# Fitting a nanobody to a Lactobacillus hydrolase

A protein surface that mixes charged and oily side chains poses an awkward chemical problem. Covering its hydrocarbon is generally favorable, but covering its charges strips away water that a binder must replace with suitable partners. Our target, an alpha/beta fold hydrolase from Lactobacillus, offers such a site: largely helical, with aspartates, glutamates and lysines set among leucines and isoleucines.

Target sequence: MDKKYYATKLGQIAYAGKEGKPLIVFLNVFGTMDTEQNFAKVIARLPKEYGIFAPDYLNTGFSGKSNAQYSLTTEADELAAIINGFNAAKVIIVAHSVGGVYAFQMQAKIKNLHALIFIEPTTREIILDPPKEKSYLDHDKETADTDQFIHDKIFALFSDRKANDFWQTTLANEARFDEQSEQELASAIEEDGFWQSSKKLDGKVPVTIFTEAYRQKEYERSEYNNQNTKIIPLGTFHYIQWEYPEEIAQEIISASAD

Starting nanobody: QVQLVESGGGLVQAGGSLRLSCAVSGRTFNLRVLGWFRQAPGKEREFVAGIYYFSKTTYVADSAKGRFTISRDNAKNSVYLQMDSLKPEDTALYYCAAIAHHVDLAGITPEDINYWGQGTQVTVSS

The predicted pose of the binder on its target:
């Protein structure tokens, strides 16, 4: 899909998107990966009548630079306003990694939020007091998120042309990357008060968490877990949507039917 | 690609102080730990201090506890090692190091390191 642009009071948001029913919102991992490309294998498996909103965060991807009013919270508010502007009867949020923190910031403000689907969302625990069990740490080390590891996974899991396009876009986005978003993110999440002041998930909306098996207990203890949460152990590294796009797409489709 | 560039090494008298800096650049948002190692002549690299990339949590090895402090400046994307009350046995090549996975800061070994700097020499005279 071609990029579209939305002018916000914080700066210009770039996104891949189309109208449709339900509206599926993709909240990206933090970094320089294009949002649509990170979720492309899942998007390709969705019914064509579904709406898509896959934004790049300010200072990242194809989005513009932010102004002085920028914060993680104010950006989440602007994204919620854009989502609500679709006037969708059902909204499903699919959030990867840091995208889970954005979902936390916006979920109470989303009209007609129908489901939350997380792919290894960032937890308070992993930031402030990471698990120290040897088995956890050994597995985490085996899948360390280095430049070489990510490159090799993209080229193993995407066709040659799509892998090259994805990797080249990721590299090009490094030149457009403004460290302000990384600095604001780091400064927010390093404070325990940020996590304690964040609004809880309301417990009325179904929550699905896809996670590698070694992290399952982390998610059982996490702020993402409530009486409406299911945890699905799946995948061999952090980018589960690259390995198992069919399972994630099927979860979106099932959630849409409920 | 991540790059680590150390500076601030030099010659100092025992009891003096130095501040080492490490400028961190490239694809840094995947990093989880920044830290310092040192290698004295004829010895193995040893861990000195570490800090979580996205938190304020630090650890300083017993040999430097109370004398060295690690800190991070998010705005400059830099990590610092403040070395006070220096001793001749602190003489070593000091390396900035980065880890792209989670670790217990108290248990860091050279085998955990994904990226190394070039090193900066610290020499403490009697």
């Amino acid at each position: 899909m071609d990029k579209k642009y939305y002018a916000t009071k914080l700066g210009q948001i770039a996104y891949a998107g189309k109208e449709g029913k339900p509206l599926i919102v993709f909240l990206n991992v933090f970094g320089t990966m294009d949002t649509e490309q990170n979720f492309a294998k899942v998007i390709a498996r969705l019914p064509k009548e579904y709406g898509i909103f896959a934004p790049d965060y300010l200072n990242t991807g194809f989005s513009g630079k932010s102004n002085a009013q920028y914060s993680l919270t104010t950006e989440a508010d602007e994204l919620a306003a854009i989502i609500n502007g679709f006037n969708a009867a059902k909204v499903i949020i699919v959030a990867h990694s840091v995208g889970g923190v954005y979902a936390f910031q916006m979920q109470a403000k989303i009209k007609n939020l129908h489901a939350l689907i997380f792919i290894e969302p960032t937890t308070r625990e992993i930031i402030l007091d990471p698990p120290k069990e040897k088995s956890y740490l050994d597995h985490d080390k085996e899948t360390a998120d280095t430049d070489q590891f990510i490159h090799d996974k993209i080229f193993a899991l995407f066709s040659d042309r799509k892998a090259n396009d994805f990797w080249q876009t990721t590299l090009a986005n490094e030149a457009r990357f403004d460290e302000q978003s990384e600095q604001e993110l780091a400064s927010a999440i390093e404070e325990d008060g940020f996590w304690q002041s964040s609004k809880k998930l309301d417990g009325k909306v179904p929550v699905t968490i896809f996670t590698e098996a070694y992290r399952q207990k982390e998610y059982e203890r996490s702020e993402y877990n409530n009486q409406n949460t299911k945890i699905i152990p799946l995948g061999t590294f952090h980018y589960i949507q690259w390995e198992y796009p069919e399972e994630i797409a099927q979860e979106i489709i099932s959630a849409s039917a409920d | 690609q991540v790059q680590l560039v150390e500076s601030g090494g030099g010659l100092v008298q025992a009891g003096g102080s130095l501040r080492l800096s490490c400028a961190v650049s490239g694809r840094t948002f995947n990093l989880r730990v920044l830290g310092w190692f040192r290698q004295a002549p004829g010895k193995e690299r040893e861990f000195v201090a570490g800090i979580y990339y996205f938190s304020k949590t630090t650890y300083v090895a017993d040999s430097a506890k109370g004398r060295f402090t690690i800190s991070r400046d998010n705005a400059k994307n830099s990590v610092y090692l403040q070395m006070d009350s220096l001793k001749p046995e602190d003489t070593a090549l000091y390396y900035c190091a980065a880890i792209a996975h989670h670790v217990d800061l108290a248990g860091i070994t050279p085998e955990d390191i994904n990226y190394w700097g070039q090193g900066t020499q610290v020499t403490v005279s009697s």

All structures and binding outcomes here come from computation, with nothing measured at the bench. Residues are numbered sequentially along each chain, not by an antibody scheme, and CDR1 to CDR3 are the nanobody's binding loops. Each variant is built from and compared with the best design so far, called the parent.

## 1. Positions 29, 53 and 54

Problem: What happens with F to Y at position 29 in CDR1, plus Y to F at position 53 and F to L at position 54 in CDR2?

Solution: Predicted binding is about the same, and the parent stays. Y29 keeps the packing against target F30, G31, T32 and F177 and adds hydrogen bonding to T32. F53, lacking a hydroxyl, loses the hydrogen bond to target E182, while the smaller L54 no longer reaches target I189. Gains and losses may cancel, though their separate effects are unknown.

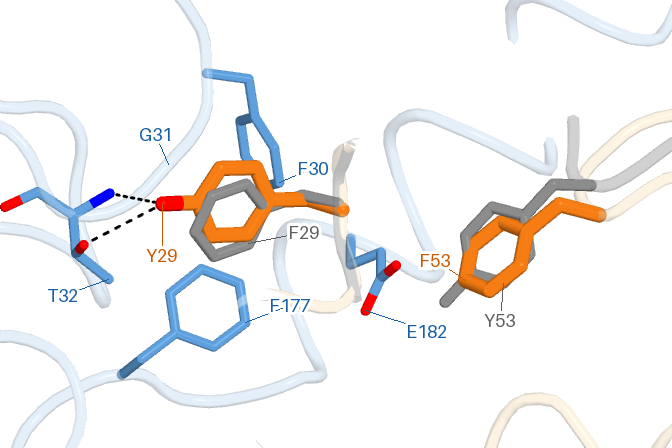
F to Y at position 29 and Y to F at position 53 near target F30, T32, F177 and E182, with old side chains gray, new ones orange and target residues blue. Only one of the repeated predictions is pictured each time, with dashes for its possible hydrogen bonds; the text goes by what most predictions agree on, which may be fewer bonds.

## 2. Position 112

Problem: Does D to E at position 112, in CDR3, make a difference?

Solution: The modelled interaction hardly changes, so the edit is dropped. Either acid forms a salt bridge with target K141, whose flexible side chain probably accommodates the extra length.

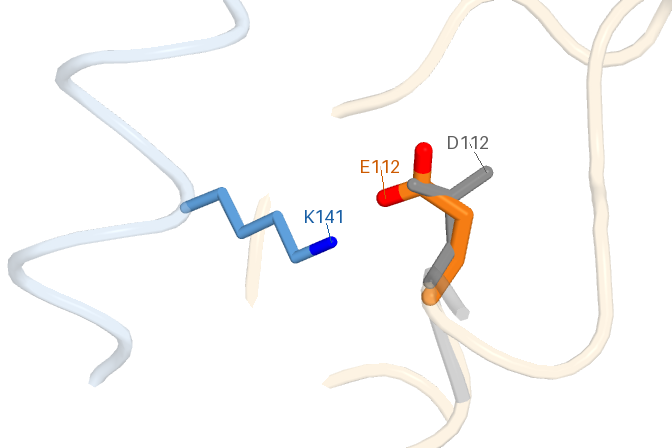
D to E at position 112, beside target K141.

## 3. Positions 29, 100 and 104

Problem: How does F to Y at position 29 fare alongside two CDR3 edits, A to T at position 100 and D to T at position 104?

Solution: This variant is predicted to bind more weakly and is set aside. The parent's A100 shares a backbone hydrogen bond with target D145, which T100 only grazes. Threonine branches close to the backbone and may disturb that pairing. T104 also loses the packing that D104 has against target K132, and Y29 exchanges target T32 and F177 for E182. No single edit can be blamed.

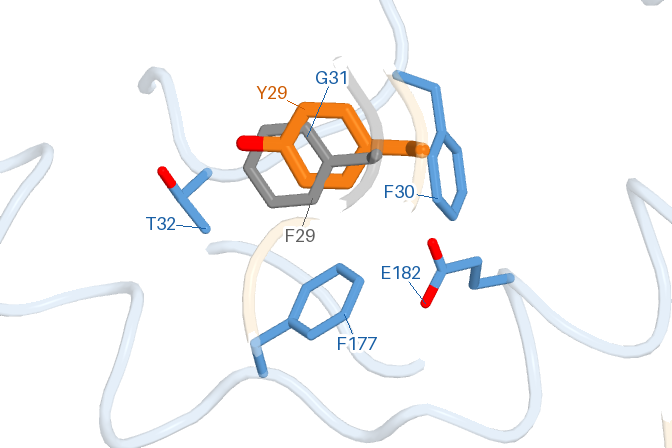
F to Y at position 29, with target F30, G31, T32, F177 and E182.

## 4. Position 111

Problem: What does shortening a CDR3 acid do, with E to D at position 111?

Solution: There is no clear predicted gain or loss, and the parent stands. Both residues hydrogen bond to target K141 through their backbone, which may explain why length matters little here.

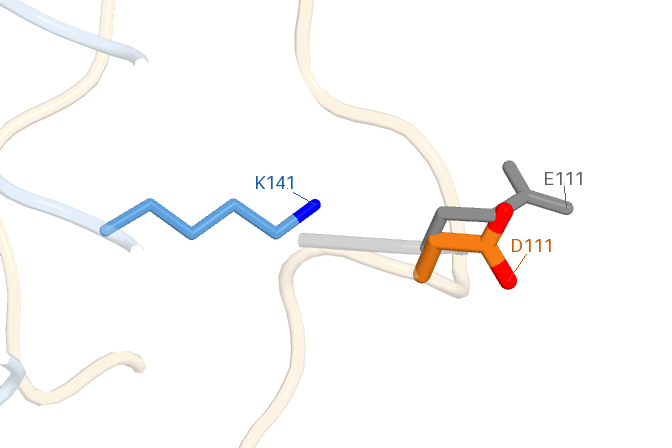
E to D at position 111, next to target K141.

## 5. Position 30

Problem: How does the design respond to N to S at position 30, in CDR1?

Solution: Modelled binding holds level, so N30 remains. The asparagine rests against target D145 and hydrogen bonds to its backbone. Serine keeps only the packing, suggesting that this bond adds little overall.

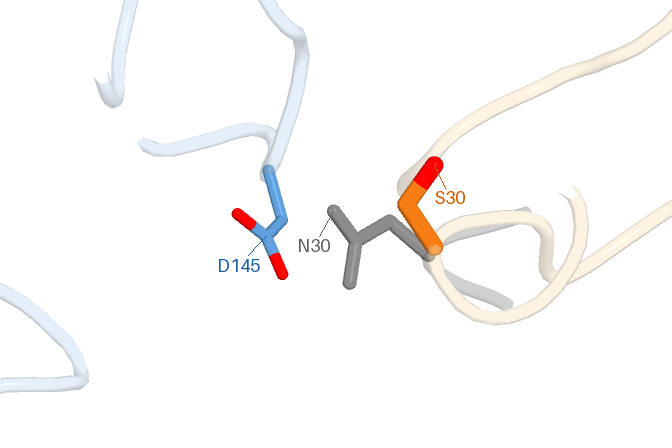
N to S at position 30, beside target D145.

## 6. Position 115

Problem: What follows from Y to I at position 115, at the end of CDR3?

Solution: Predicted binding is essentially unchanged, and the tyrosine stays. Y115 only brushes target T146 and D147, and I115 makes no lasting contact. Binder R27 gains a salt bridge to target E174, without evident net benefit.

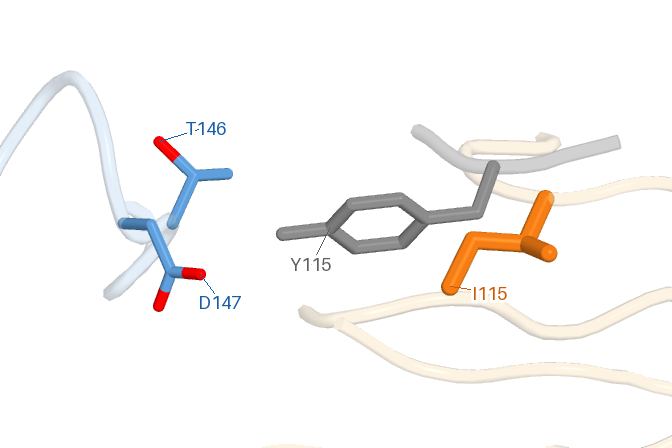
Y to I at position 115, with target T146 and D147.

## 7. Position 101

Problem: What is the effect of H to E at position 101, in CDR3?

Solution: The result is a large predicted loss, and the edit is discarded. H101 lies against target D140, K141 and A144. Glutamate keeps the latter two but loses D140, and binder E111 loses its backbone hydrogen bond to K141. Repulsion from the acidic D140 plausibly outweighs any attraction to the lysine.

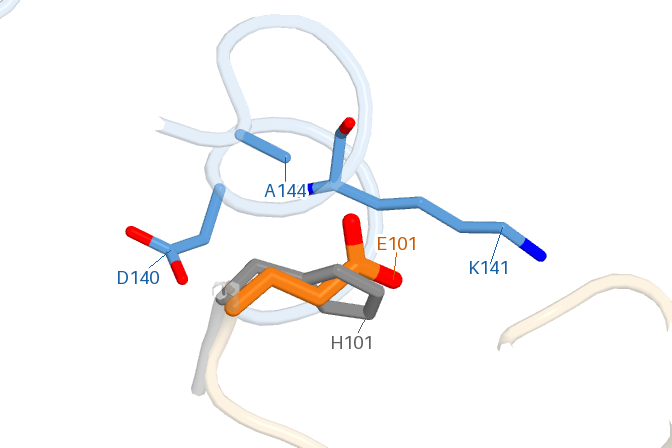
H to E at position 101, among target D140, K141 and A144.

## 8. Positions 53, 100 and 101

Problem: What comes of combining Y to H at position 53, A to H at position 100 and H to R at position 101?

Solution: The modelled interaction gets much weaker, so the parent is kept. The original residues hydrogen bond to target E182 and D145 and pack around target D140. The variant cannot be placed reliably on the target, so its contacts offer no explanation. Crowding by larger neighbors at 100 and 101 is one possibility.

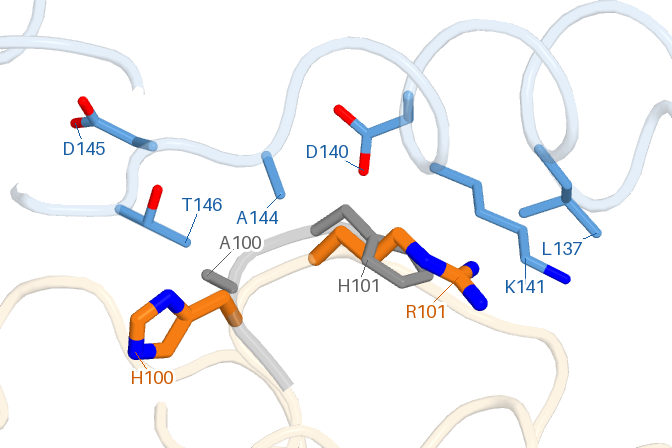
H to R at position 101 and A to H at position 100, with target D140, K141, A144 and D145.

## 9. Position 101

Problem: What if the side chain is removed altogether, with H to G at position 101?

Solution: Weaker binding is predicted, and histidine stays. Glycine loses the packing against target K141 and scarcely meets D140 and A144. The ring therefore seems to contribute, though glycine may also loosen the loop. The loss is milder than with glutamate, consistent with an added penalty for negative charge.

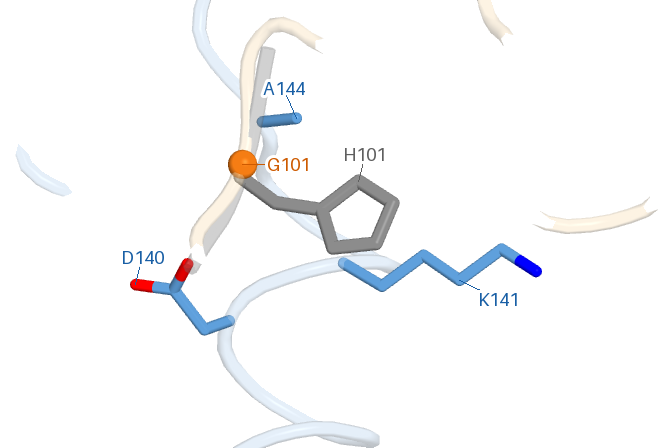
H to G at position 101, near target D140, K141 and A144.

## 10. Position 29

Problem: Does F to T at position 29 shift the balance?

Solution: The variant is predicted to bind about as well as the parent, which is retained. T29 still meets target F30, G31 and F177, giving up T32. An aromatic ring appears dispensable in this parent.

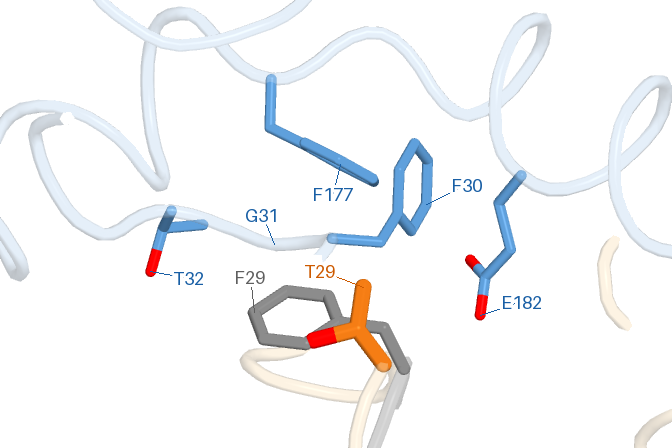
F to T at position 29, with target F30, G31, T32 and F177.

## 11. Position 104

Problem: What does exchanging an acid for a hydrocarbon do, with D to L at position 104?

Solution: This variant is predicted to bind more tightly and becomes the parent. Both side chains lie against target K132, but the aspartate shows no salt bridge to it. Leucine may better suit the lysine's hydrocarbon stem, and it costs less to remove from water.

Distant contacts shift too, and may contribute. Binder F29 trades target G31 and T32 for the oily V98 and L185, while binder Q1 picks up target L171.

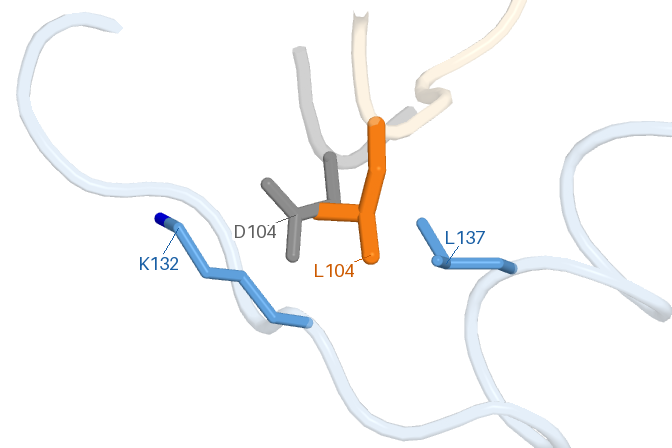
D to L at position 104, beside target K132 and L137.

## 12. Positions 29, 112 and 115

Problem: How do F to S at position 29, D to N at position 112 and Y to T at position 115 work together?

Solution: Predicted binding falls sharply, and none of the edits is kept. In the current parent, F29 nestles among target F30, V98, L185 and I189, D112 pairs with target K141, and Y115 now hydrogen bonds to target D147. The variant has no dependable bound arrangement to inspect. Removing both rings and a charge probably costs packing and attraction, in unknown shares.

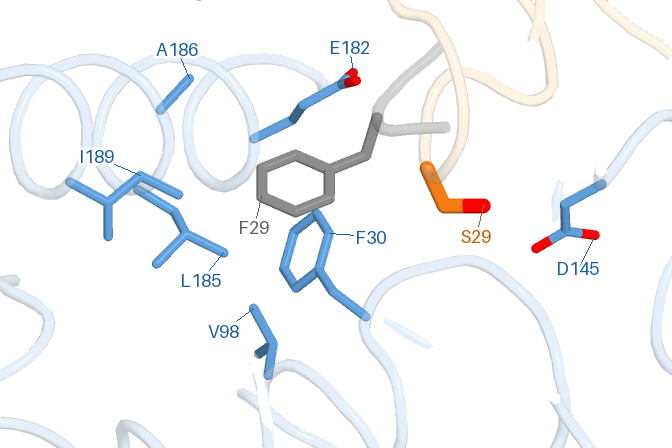
F to S at position 29, with the variant overlaid on the parent's pose near target F30, V98, L185 and I189.

## 13. Positions 28, 56 and 102

Problem: What about an edit in each loop: T to R at position 28, K to R at position 56 and H to L at position 102?

Solution: The prediction is roughly a tie, leaving the parent in place. R28 replaces a hydrogen bond to target E182 with salt bridges to E179 and E182, and R56 preserves the bridge to target E190. L102 swaps target I126 for Y136 and loses the side-chain hydrogen bond to target D140, keeping the backbone one. Extra salt bridges evidently do not guarantee a predicted gain.

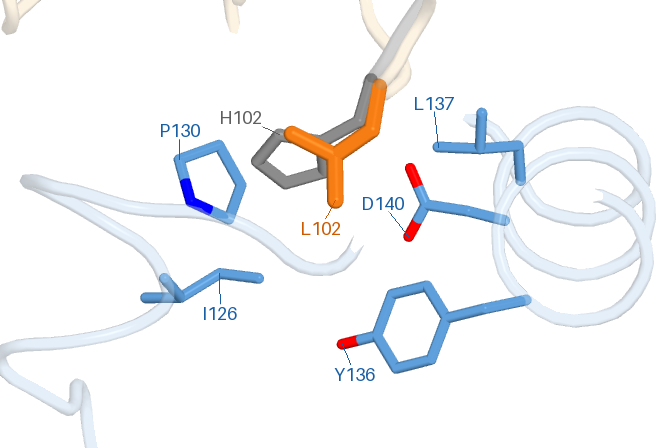
H to L at position 102, with target I126, P130, Y136 and D140.

## 14. Positions 55, 107 and 111

Problem: What results from S to T at position 55 in CDR2, with G to E at position 107 and E to D at position 111 in CDR3?

Solution: The modelled interaction gets stronger, and all three edits pass into the new parent. T55, with its extra methyl group, packs against target L128, whereas S55 in the outgoing parent has no stable contact. D111 forms a salt bridge with target K141, which E111 only skims. Neither residue at 107 engages the target consistently. Credit remains unassigned, especially as the edit at 111 is neutral alone in variant 4, on an earlier parent.

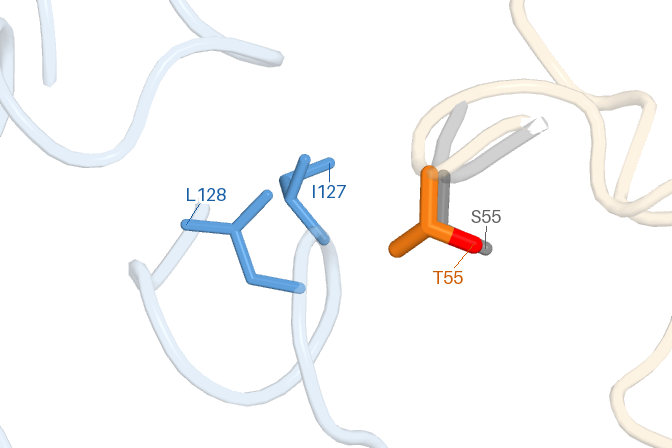
S to T at position 55, near target I127 and L128.

## 15. Position 56

Problem: What does K to R at position 56 do by itself?

Solution: Predicted binding barely moves, and lysine stays. Either side chain forms a salt bridge with target E190, so the shape of the positive group seems unimportant.

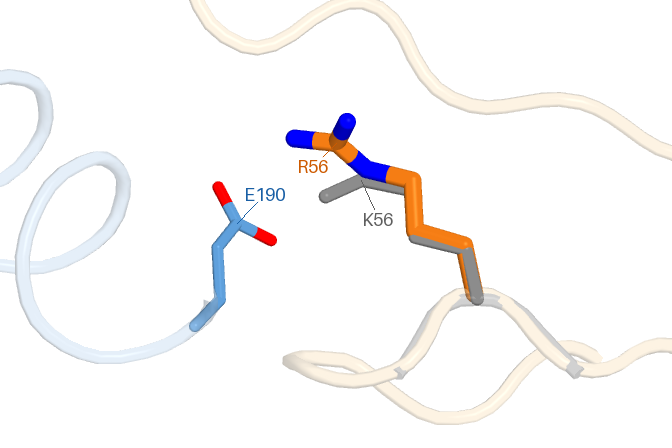
K to R at position 56, beside target E190.

## What this target wants

The best design is variant 14, a large predicted gain over the start, with a confidently modelled interface. It carries S to T at position 55, D to L at position 104, G to E at position 107 and E to D at position 111.

Final nanobody: QVQLVESGGGLVQAGGSLRLSCAVSGRTFNLRVLGWFRQAPGKEREFVAGIYYFTKTTYVADSAKGRFTISRDNAKNSVYLQMDSLKPEDTALYYCAAIAHHVLLAEITPDDINYWGQGTQVTVSS

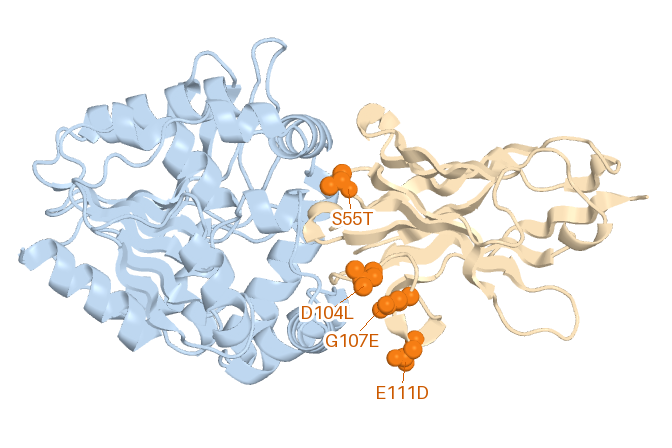
The whole final complex, with the target pale blue, the binder pale orange and side chains that differ from the start as orange spheres.

The predictions favor nonpolar packing alongside well-matched polar contacts. Leucine at binder position 104, finally resting against target K132 and L137, is the only edit to give a predicted gain alone. Binder F29, F54 and T55 cover other oily patches. In CDR3, the favored design has histidine at 101 against target D140, K141 and A144, with acids at 111 and 112 facing K141. Either acid serves at 112, just as lysine or arginine serves at 56 opposite target E190.

The predictions argue against glycine and especially glutamate at 101. Less conclusively, since those edits come in groups, they favor keeping alanine at 100 and avoiding the joint removal of the rings at 29 and 115 and the charge at 112.